# Substitutions in a minibinder for a tail assembly chaperone

The target is the tail assembly chaperone of Jesfedecavirus, possibly just one domain of it.

Target sequence: MKLSDIALKTKEVEFSFPLFENFKVKLTYISKPEEAKLRQEAMVVKVDEKADLPYQEFDQDKFSELLASKVVTGWSGLTYEILSNLMVIDDSGIEDMSEEVPYSPENAVTLIKYSKHFDAWVGANLIKIGGFRTKREKSPVQES

Starting binder: QDLEDKILDYMQAIFRNILFKDDDDDDDDDDDEDERIEKFAEQSEKVIEVLLALRILQRALSQ

Folding the sequences together gives this model.
């Protein structure tokens, strides 16, 4: 394993979700260059129907999907019972609500999109692990 | 509830502004601001916990 591979890894921190002690979520902050890549990927080309000219527009929903798959990097202990408290679900096909929902980037995107509690909680804890602060500490460290 | 949704929407808007603020806007690099942001994040997590507890209680009472 090259040191450059290790040096490029983002910090991953595991948090216990409030009220559900066994539900643990892994959050990874992203660097400003990585964020910029996601913002560029979220730019879509649209056509101004009146002028028939292309223009680029930032797709906030696409950005949120890309971001969720990058910052929520794992979880354990998410049961369907817990999920029903975070978002509206159709549980008619679920025989055992204590069964765990497996982590996947797609499932993380869905949870972010449909659970305002989870989305807000992720935002608060990303601030706490200092993604933007780590970049600011590197950039403004001119105490010499 | 409509109030709960508004609170969560407001919090998320603030978090997105904090997380993805343009670094070119560094004309006021204040250590007190960083401490306020971290405290806001901690207090926001407690508010989220309370809102979630209320939602759980509401669902239990509705069943």
């Amino acid at each position: 394993m090259k040191l450059s591979d290790i040096a490029l890894k983002t910090k991953e921190v595991e948090f216990s979700f409030p009220l559900f002690e066994n539900f643990k979520v892994k959050l990874t902050y992203i660097s400003k260059p990585e964020e910029a890549k996601l913002r560029q990927e979220a730019m879509v080309v649209k056509v101004d129907e009146k002028a028939d000219l292309p223009y680029q527009e930032f797709d906030q929903d696409k950005f949120s999907e890309l971001l969720a798959s990058k910052v929520v990097t794992g979880w354990s202990g998410l049961t369907y019972e817990i999920l029903s408290n975070l978002m509206v679900i159709d549980d008619s096909g679920i025989e055992d609500m204590s069964e765990e929902v497996p982590y996947s980037p797609e499932n993380a995107v869905t949870l972010i999109k449909y659970s305002k509690h989870f989305d807000a909680w992720v935002g608060a804890n990303l601030i706490k692990i200092g993604g933007f602060r780590t970049k600011r500490e590197k950039s403004p460290v001119q105490e010499s | 509830q409509d109030l709960e949704d508004k609170i969560l929407d407001y919090m998320q808007a603030i978090f997105r502004n904090i997380l993805f603020k343009d670094d070119d806007d560094d004309d006021d690099d204040d250590d007190d601001e960083d401490e306020r942001i971290e405290k806001f994040a901690e207090q926001s997590e407690k508010v989220i916990e309370v809102l979630l507890a209320l939602r759980i209680l509401q669902r239990a009472l509705s069943q």

All structures and binding effects described here are computed, not measured.

## Round 1: E45->Q/R59->K

On the binder's second helix, E45 forms a salt bridge with target K128, and R59 hydrogen-bonds to target S84 and N85. How should this variant rank against the current lead, the starting binder?

Level with it in predicted binding, so the lead stays. Q45 hydrogen-bonds to target N125 and K128, perhaps offsetting the lost charge pair. K59 holds S84 but releases N85.

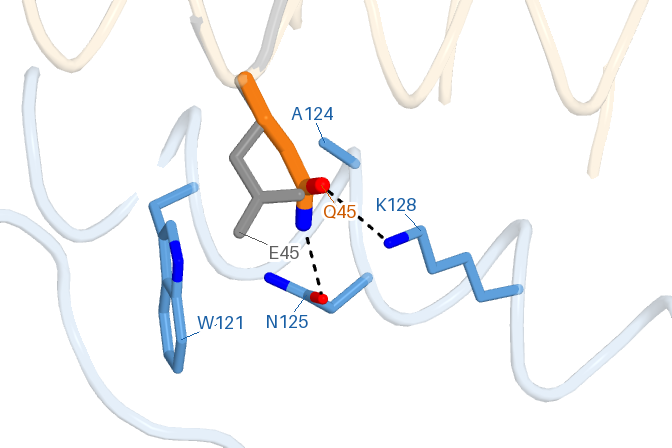
E45->Q beside target W121, A124, N125 and K128, with the old side chain gray, the new one orange and target residues blue. These views use one predicted model apiece and draw its polar contacts as dashes; the text goes by what most predictions agree on, which may be fewer bonds.

## Round 2: A41->I/R59->T

Binder A41, in the second helix, rests against target I127, while R59 bonds to target S84 and N85. Does this change make a weaker binder?

Not weaker, just equivalent in the prediction, and it is not kept. I41 adds contact with target A124, while the short T59 loses steady contact. A gain may cancel a loss, or both may matter little.

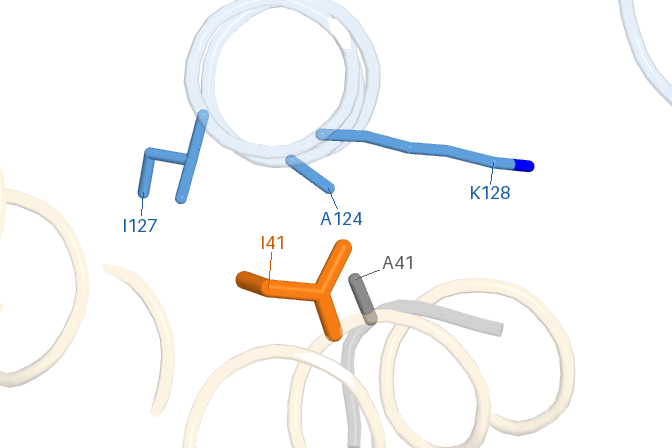
A41->I with target A124, I127 and K128.

## Round 3: F15->Y/L51->Q

In the binder's first helix, F15 lies across target A120, G123, A124 and I127. In the second, L51 only grazes target H117. Does binding rise?

No, predicted binding stays flat, and the lead stands. Y15 covers the same patch, suggesting room for its hydroxyl. Q51 hydrogen-bonds to H117, but binder R16 loses its links to target S64 and D119.

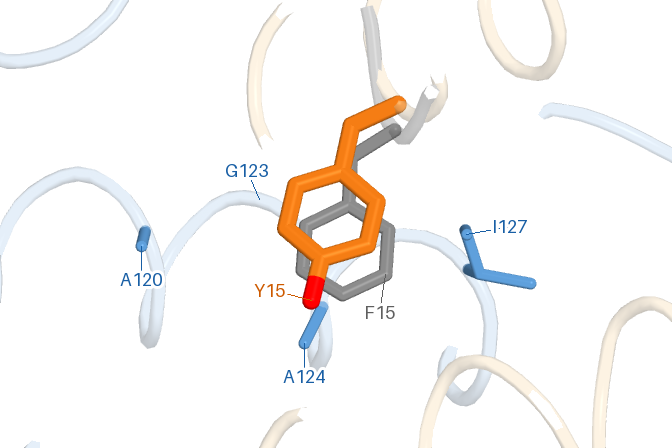
F15->Y with target A120, G123, A124 and I127.

## Round 4: D29->Y/L52->A

Binder D29, in the loop, has no lasting target contact. L52, in the second helix, nestles among target F17, L19, F20, L86 and H117. Is the target held more firmly after these substitutions?

No, less firmly by prediction, and the pair is dropped. The variant cannot be placed reliably on the target. Alanine probably leaves a largely hydrophobic pocket underfilled, though Y29 may contribute.

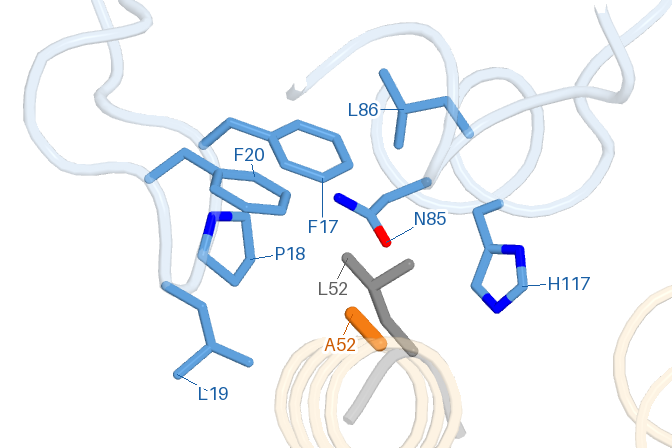
L52->A with target F17, L19, F20, L86 and H117.

## Round 5: F20->Y/E38->M/L51->Y

Binder F20, in the first helix, sits against target E35, F63 and L67. In the second, E38 has no steady partner and L51 skims target H117. Is binding stronger or weaker?

Neither; it is predicted to be about equal, leaving the lead unchanged. Y20 keeps E35 and L67, M38 reaches target K128 and F132, and Y51 remains peripheral. Lost salt bridges from binder R16 and D23 may offset the added contacts.

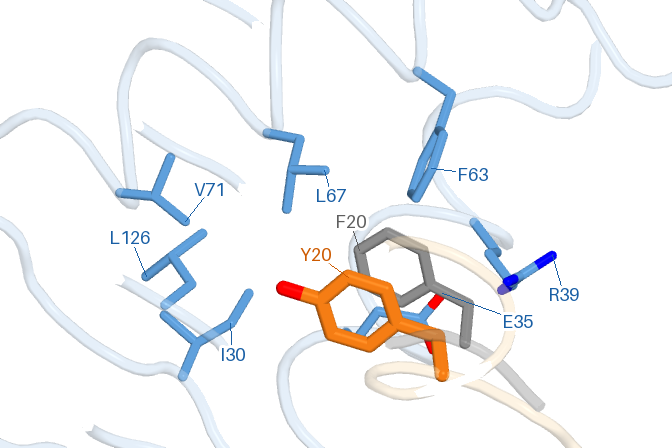
F20->Y with target E35, F63 and L67.

## Round 6: D34->Q/E49->K

On the binder's second helix, D34 pairs with target R133, and E49 leans on target P18 and L19. Do the substitutions affect binding?

They don't appear to in the model, and neither is retained. Q34 touches target G131 and K135 instead, so the salt bridge seems dispensable. K49 keeps both neighbors, suggesting that they use the side chain's carbon stem more than its charge.

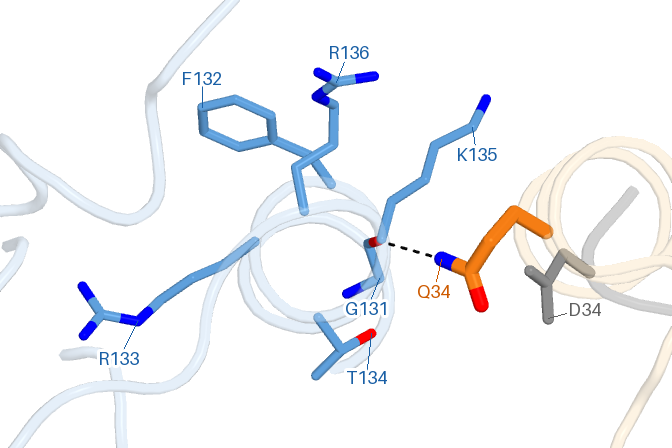
D34->Q with target G131, R133 and K135.

## Round 7: F20->M/L51->K

Binder F20 meets target E35, F63 and L67, while L51 lies at the edge of target H117. Where should this variant rank against the current lead?

Below it in predicted binding, so it is discarded. Its placement is too uncertain to read contacts from. Position 20 may need a ring, since tyrosine was tolerated, or position 51 may accept glutamine and tyrosine but not a positive charge.

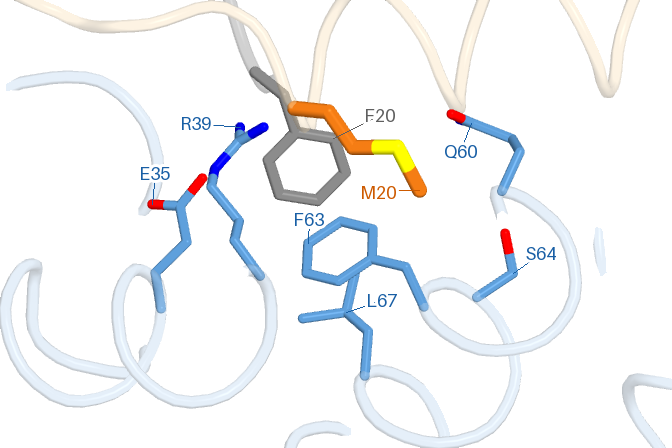
F20->M with target E35, F63 and L67.

## Round 8: L8->K/D34->E

Binder L8, in the first helix, presses against target K116 and H117, and D34 pairs with target R133. Is the variant a weaker binder?

Yes, it is predicted to be weaker, with no dependable bound arrangement, and the lead stays. E34 preserves a charge that seemed optional in round 6. Suspicion therefore falls on K8, which replaces hydrophobic contact with a positive charge near K116.

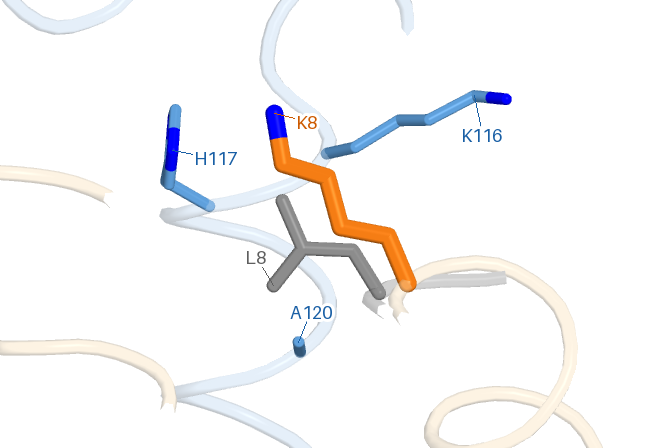
L8->K with target K116, H117 and A120.

## Round 9: D9->Y/A41->D

Binder D9, in the first helix, forms a salt bridge with target K116, and A41 touches target I127. Does binding rise with these substitutions?

No, predicted binding falls, and both are set aside. The model finds no convincing fit. Losing the salt bridge could be responsible, as could pushing a carboxylate against hydrophobic I127; this round cannot separate them.

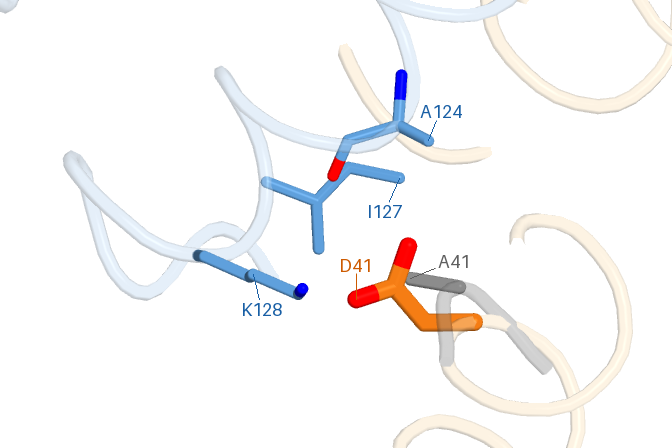
A41->D with target A124, I127 and K128.

## Round 10: I48->Y/E49->L/A53->I

Along the binder's second helix, I48 fits against target A120 and W121, E49 meets target P18 and L19, and A53 brushes that same L19. Does the variant grip more firmly than the current lead?

No, its expected grip is less firm, and it is not adopted. No trustworthy complex emerges. Bulkier side chains at 48 and 53 may crowd the interface, but no single substitution can be blamed.

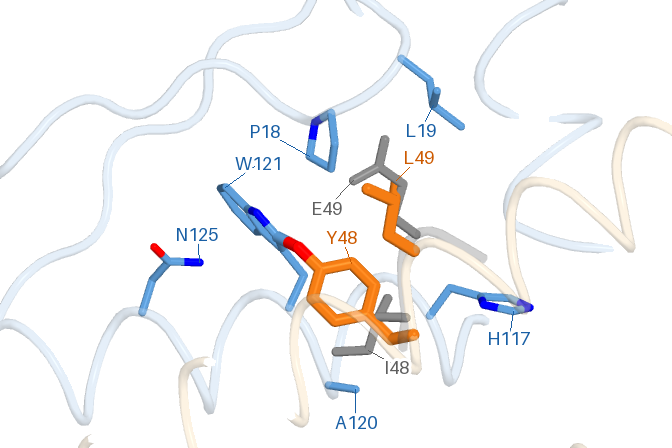
I48->Y/E49->L with target P18, L19, A120 and W121.

## Round 11: D9->Y/D23->E

Binder D9 pairs with target K116, and D23, in the loop, with target K32. Which describes the variant's binding, stronger or weaker?

Neither; the prediction is about equal, so the lead holds. E23 preserves its salt bridge, while Y9 makes no steady contact. Since Y9 is tolerated here, A41->D becomes the likelier cause of the decline in round 9.

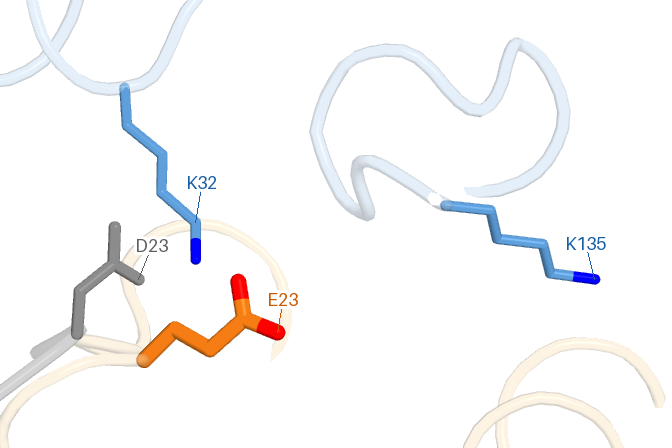
D23->E with target K32 and K135.

## Round 12: Q12->Y/I18->V/A41->S

In the binder's first helix, Q12 hydrogen-bonds to target D119 and touches target A120. Binder I18 and A41 both contact target I127. Is binding affected?

It seems so: predicted binding weakens, and the variant is dropped. Its position on the target is unresolved. Tyrosine may fit poorly beside D119, or the shorter V18 and polar S41 may erode the nonpolar cover around I127.

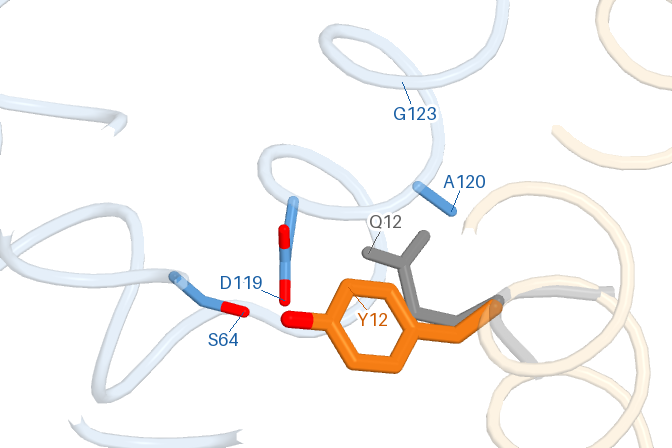
Q12->Y with target D119, A120 and G123.

## Round 13: Q1->N/Q12->R

Q1, at the binder's tip, has no stable target contact, and Q12 hydrogen-bonds to target D119. How should the variant rank against the current lead?

Above it in predicted binding, and it becomes the current lead. R12 forms a salt bridge with D119 and lies against target K116 and A120. That pairing plausibly outweighs the like charge of K116. N1 stays out of contact, making R12 the likelier contributor, though it is not tested alone.

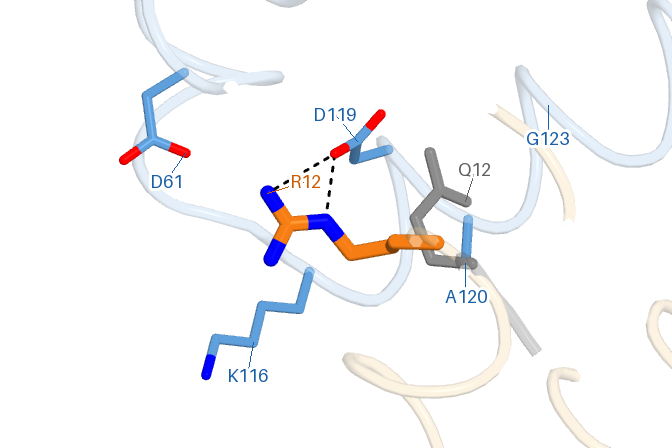
Q12->R with target K116, D119 and A120.

## Round 14: M11->I/F15->N

In the binder's first helix, M11 makes no steady contact, and F15 spans target A120, G123, A124 and I127. Does this change weaken binding?

No, it is predicted to strengthen it, and both substitutions carry forward. N15 hydrogen-bonds to the backbone of A120 while still touching G123 and I127, and I11 grazes A120. Small target residues leave the backbone accessible, which may suit a compact amide, though I11 could share the credit.

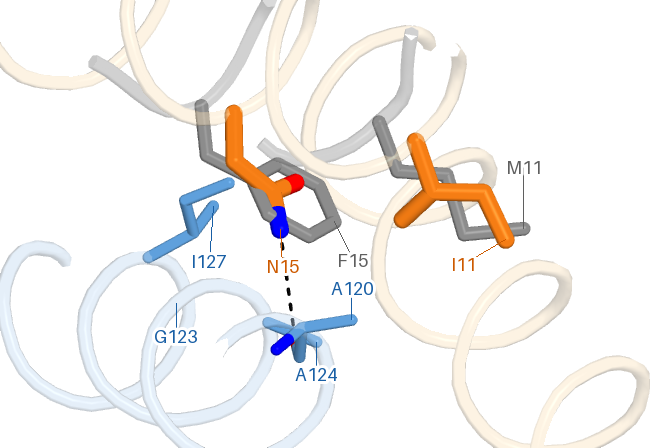
M11->I/F15->N with target A120, G123, A124 and I127.

## Round 15: E45->K/I56->E

In the current lead, binder E45 hydrogen-bonds to target W121 and pairs with target K128. I56, further along that helix, touches target F20 and N85. Does binding rise?

No, computed binding stays flat, and the lead remains. K45 hydrogen-bonds to target N125 but sits near the like charge of K128, while E56 lies against target L19 and F20. The contacts do not readily explain why these charge changes are tolerated.

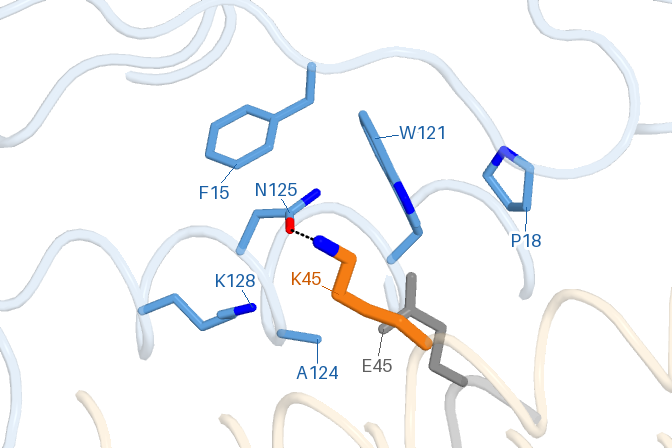
E45->K with target W121, A124, N125 and K128.

## Round 16: E4->A/E38->L/S44->A

Binder E4, in the first helix, hydrogen-bonds to target H117. In the second, E38 lacks a steady partner and S44 skims target A124. Is the target bound more firmly than by the current lead?

Yes, more firmly by prediction, and this variant takes the lead. A4 loses the bond, L38 lightly touches target I127 and K128, and A44 still skims A124. Binder L52 regains contact with target L19. These modest changes explain little; alanine and leucine favor helices and may steady the binder.

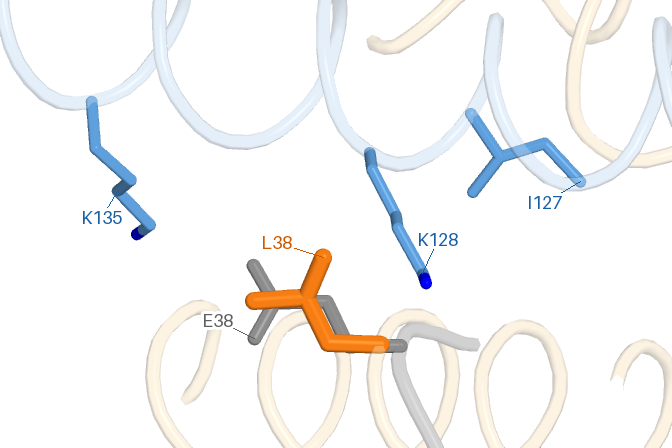
E38->L with target I127, K128 and K135.

## Round 17: R12->Q/N15->Q/R59->K

Binder R12 pairs with target D119, N15 bonds to the backbone of target A120, and R59 bonds to target S84 and N85. Is the variant's binding stronger or weaker?

Weaker, the model predicts, so the lead is kept. Q12 touches only A120, Q15 preserves the backbone bond, and K59 holds only S84. Since K59 was tolerated in round 1, the lost salt bridge at 12 is the leading suspect, although the longer Q15 may also matter.

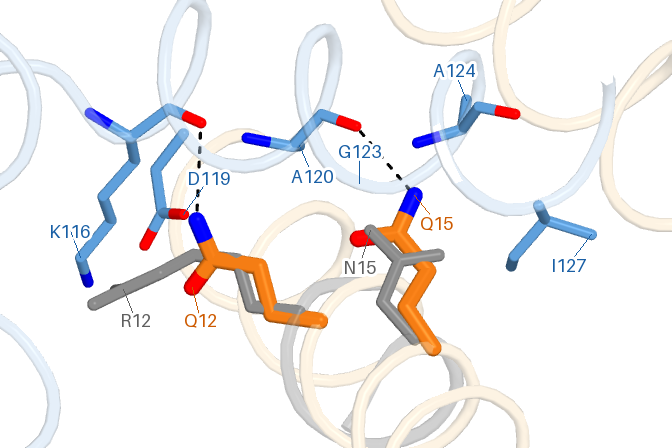
R12->Q/N15->Q with target K116, D119, A120, G123 and I127.

## The resulting design

The best design comes from round 16 and carries Q1->N/E4->A/M11->I/Q12->R/F15->N/E38->L/S44->A. It is predicted to bind far better than the starting binder, with a confidently modelled interface.

Final binder: NDLADKILDYIRAINRNILFKDDDDDDDDDDDEDERILKFAEQAEKVIEVLLALRILQRALSQ

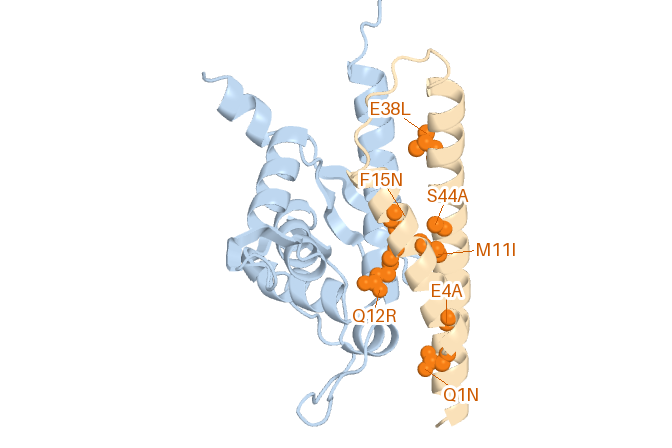
The whole final complex, with the target pale blue, the binder pale orange and side chains that differ from the start as orange spheres.

## What the predictions favor

Along the target helix from K116 to K128, the predictions favor arginine at binder position 12 to pair with D119, as binder R16 also does, and asparagine at 15 to reach the A120 backbone. Nonpolar side chains surround these bonds: binder L8 against target K116 and H117, I48 against target A120 and W121, and I18, L19, F40 and A41 around target I127.

On either side, they favor leucine at binder 52 among target L19, F20, L86 and H117, and an aromatic ring at binder 20 near target L67. Helix-forming residues at 4, 38 and 44 may help. The polar contacts of binder positions 9, 34, 45 and 59 appear more negotiable.

The predictions argue against lysine at binder 8, aspartate or serine at 41, shrinking L52, returning 12 to glutamine, and adding bulk at 48 and 53 together. Because every round combines substitutions, each preference for a single position remains an inference.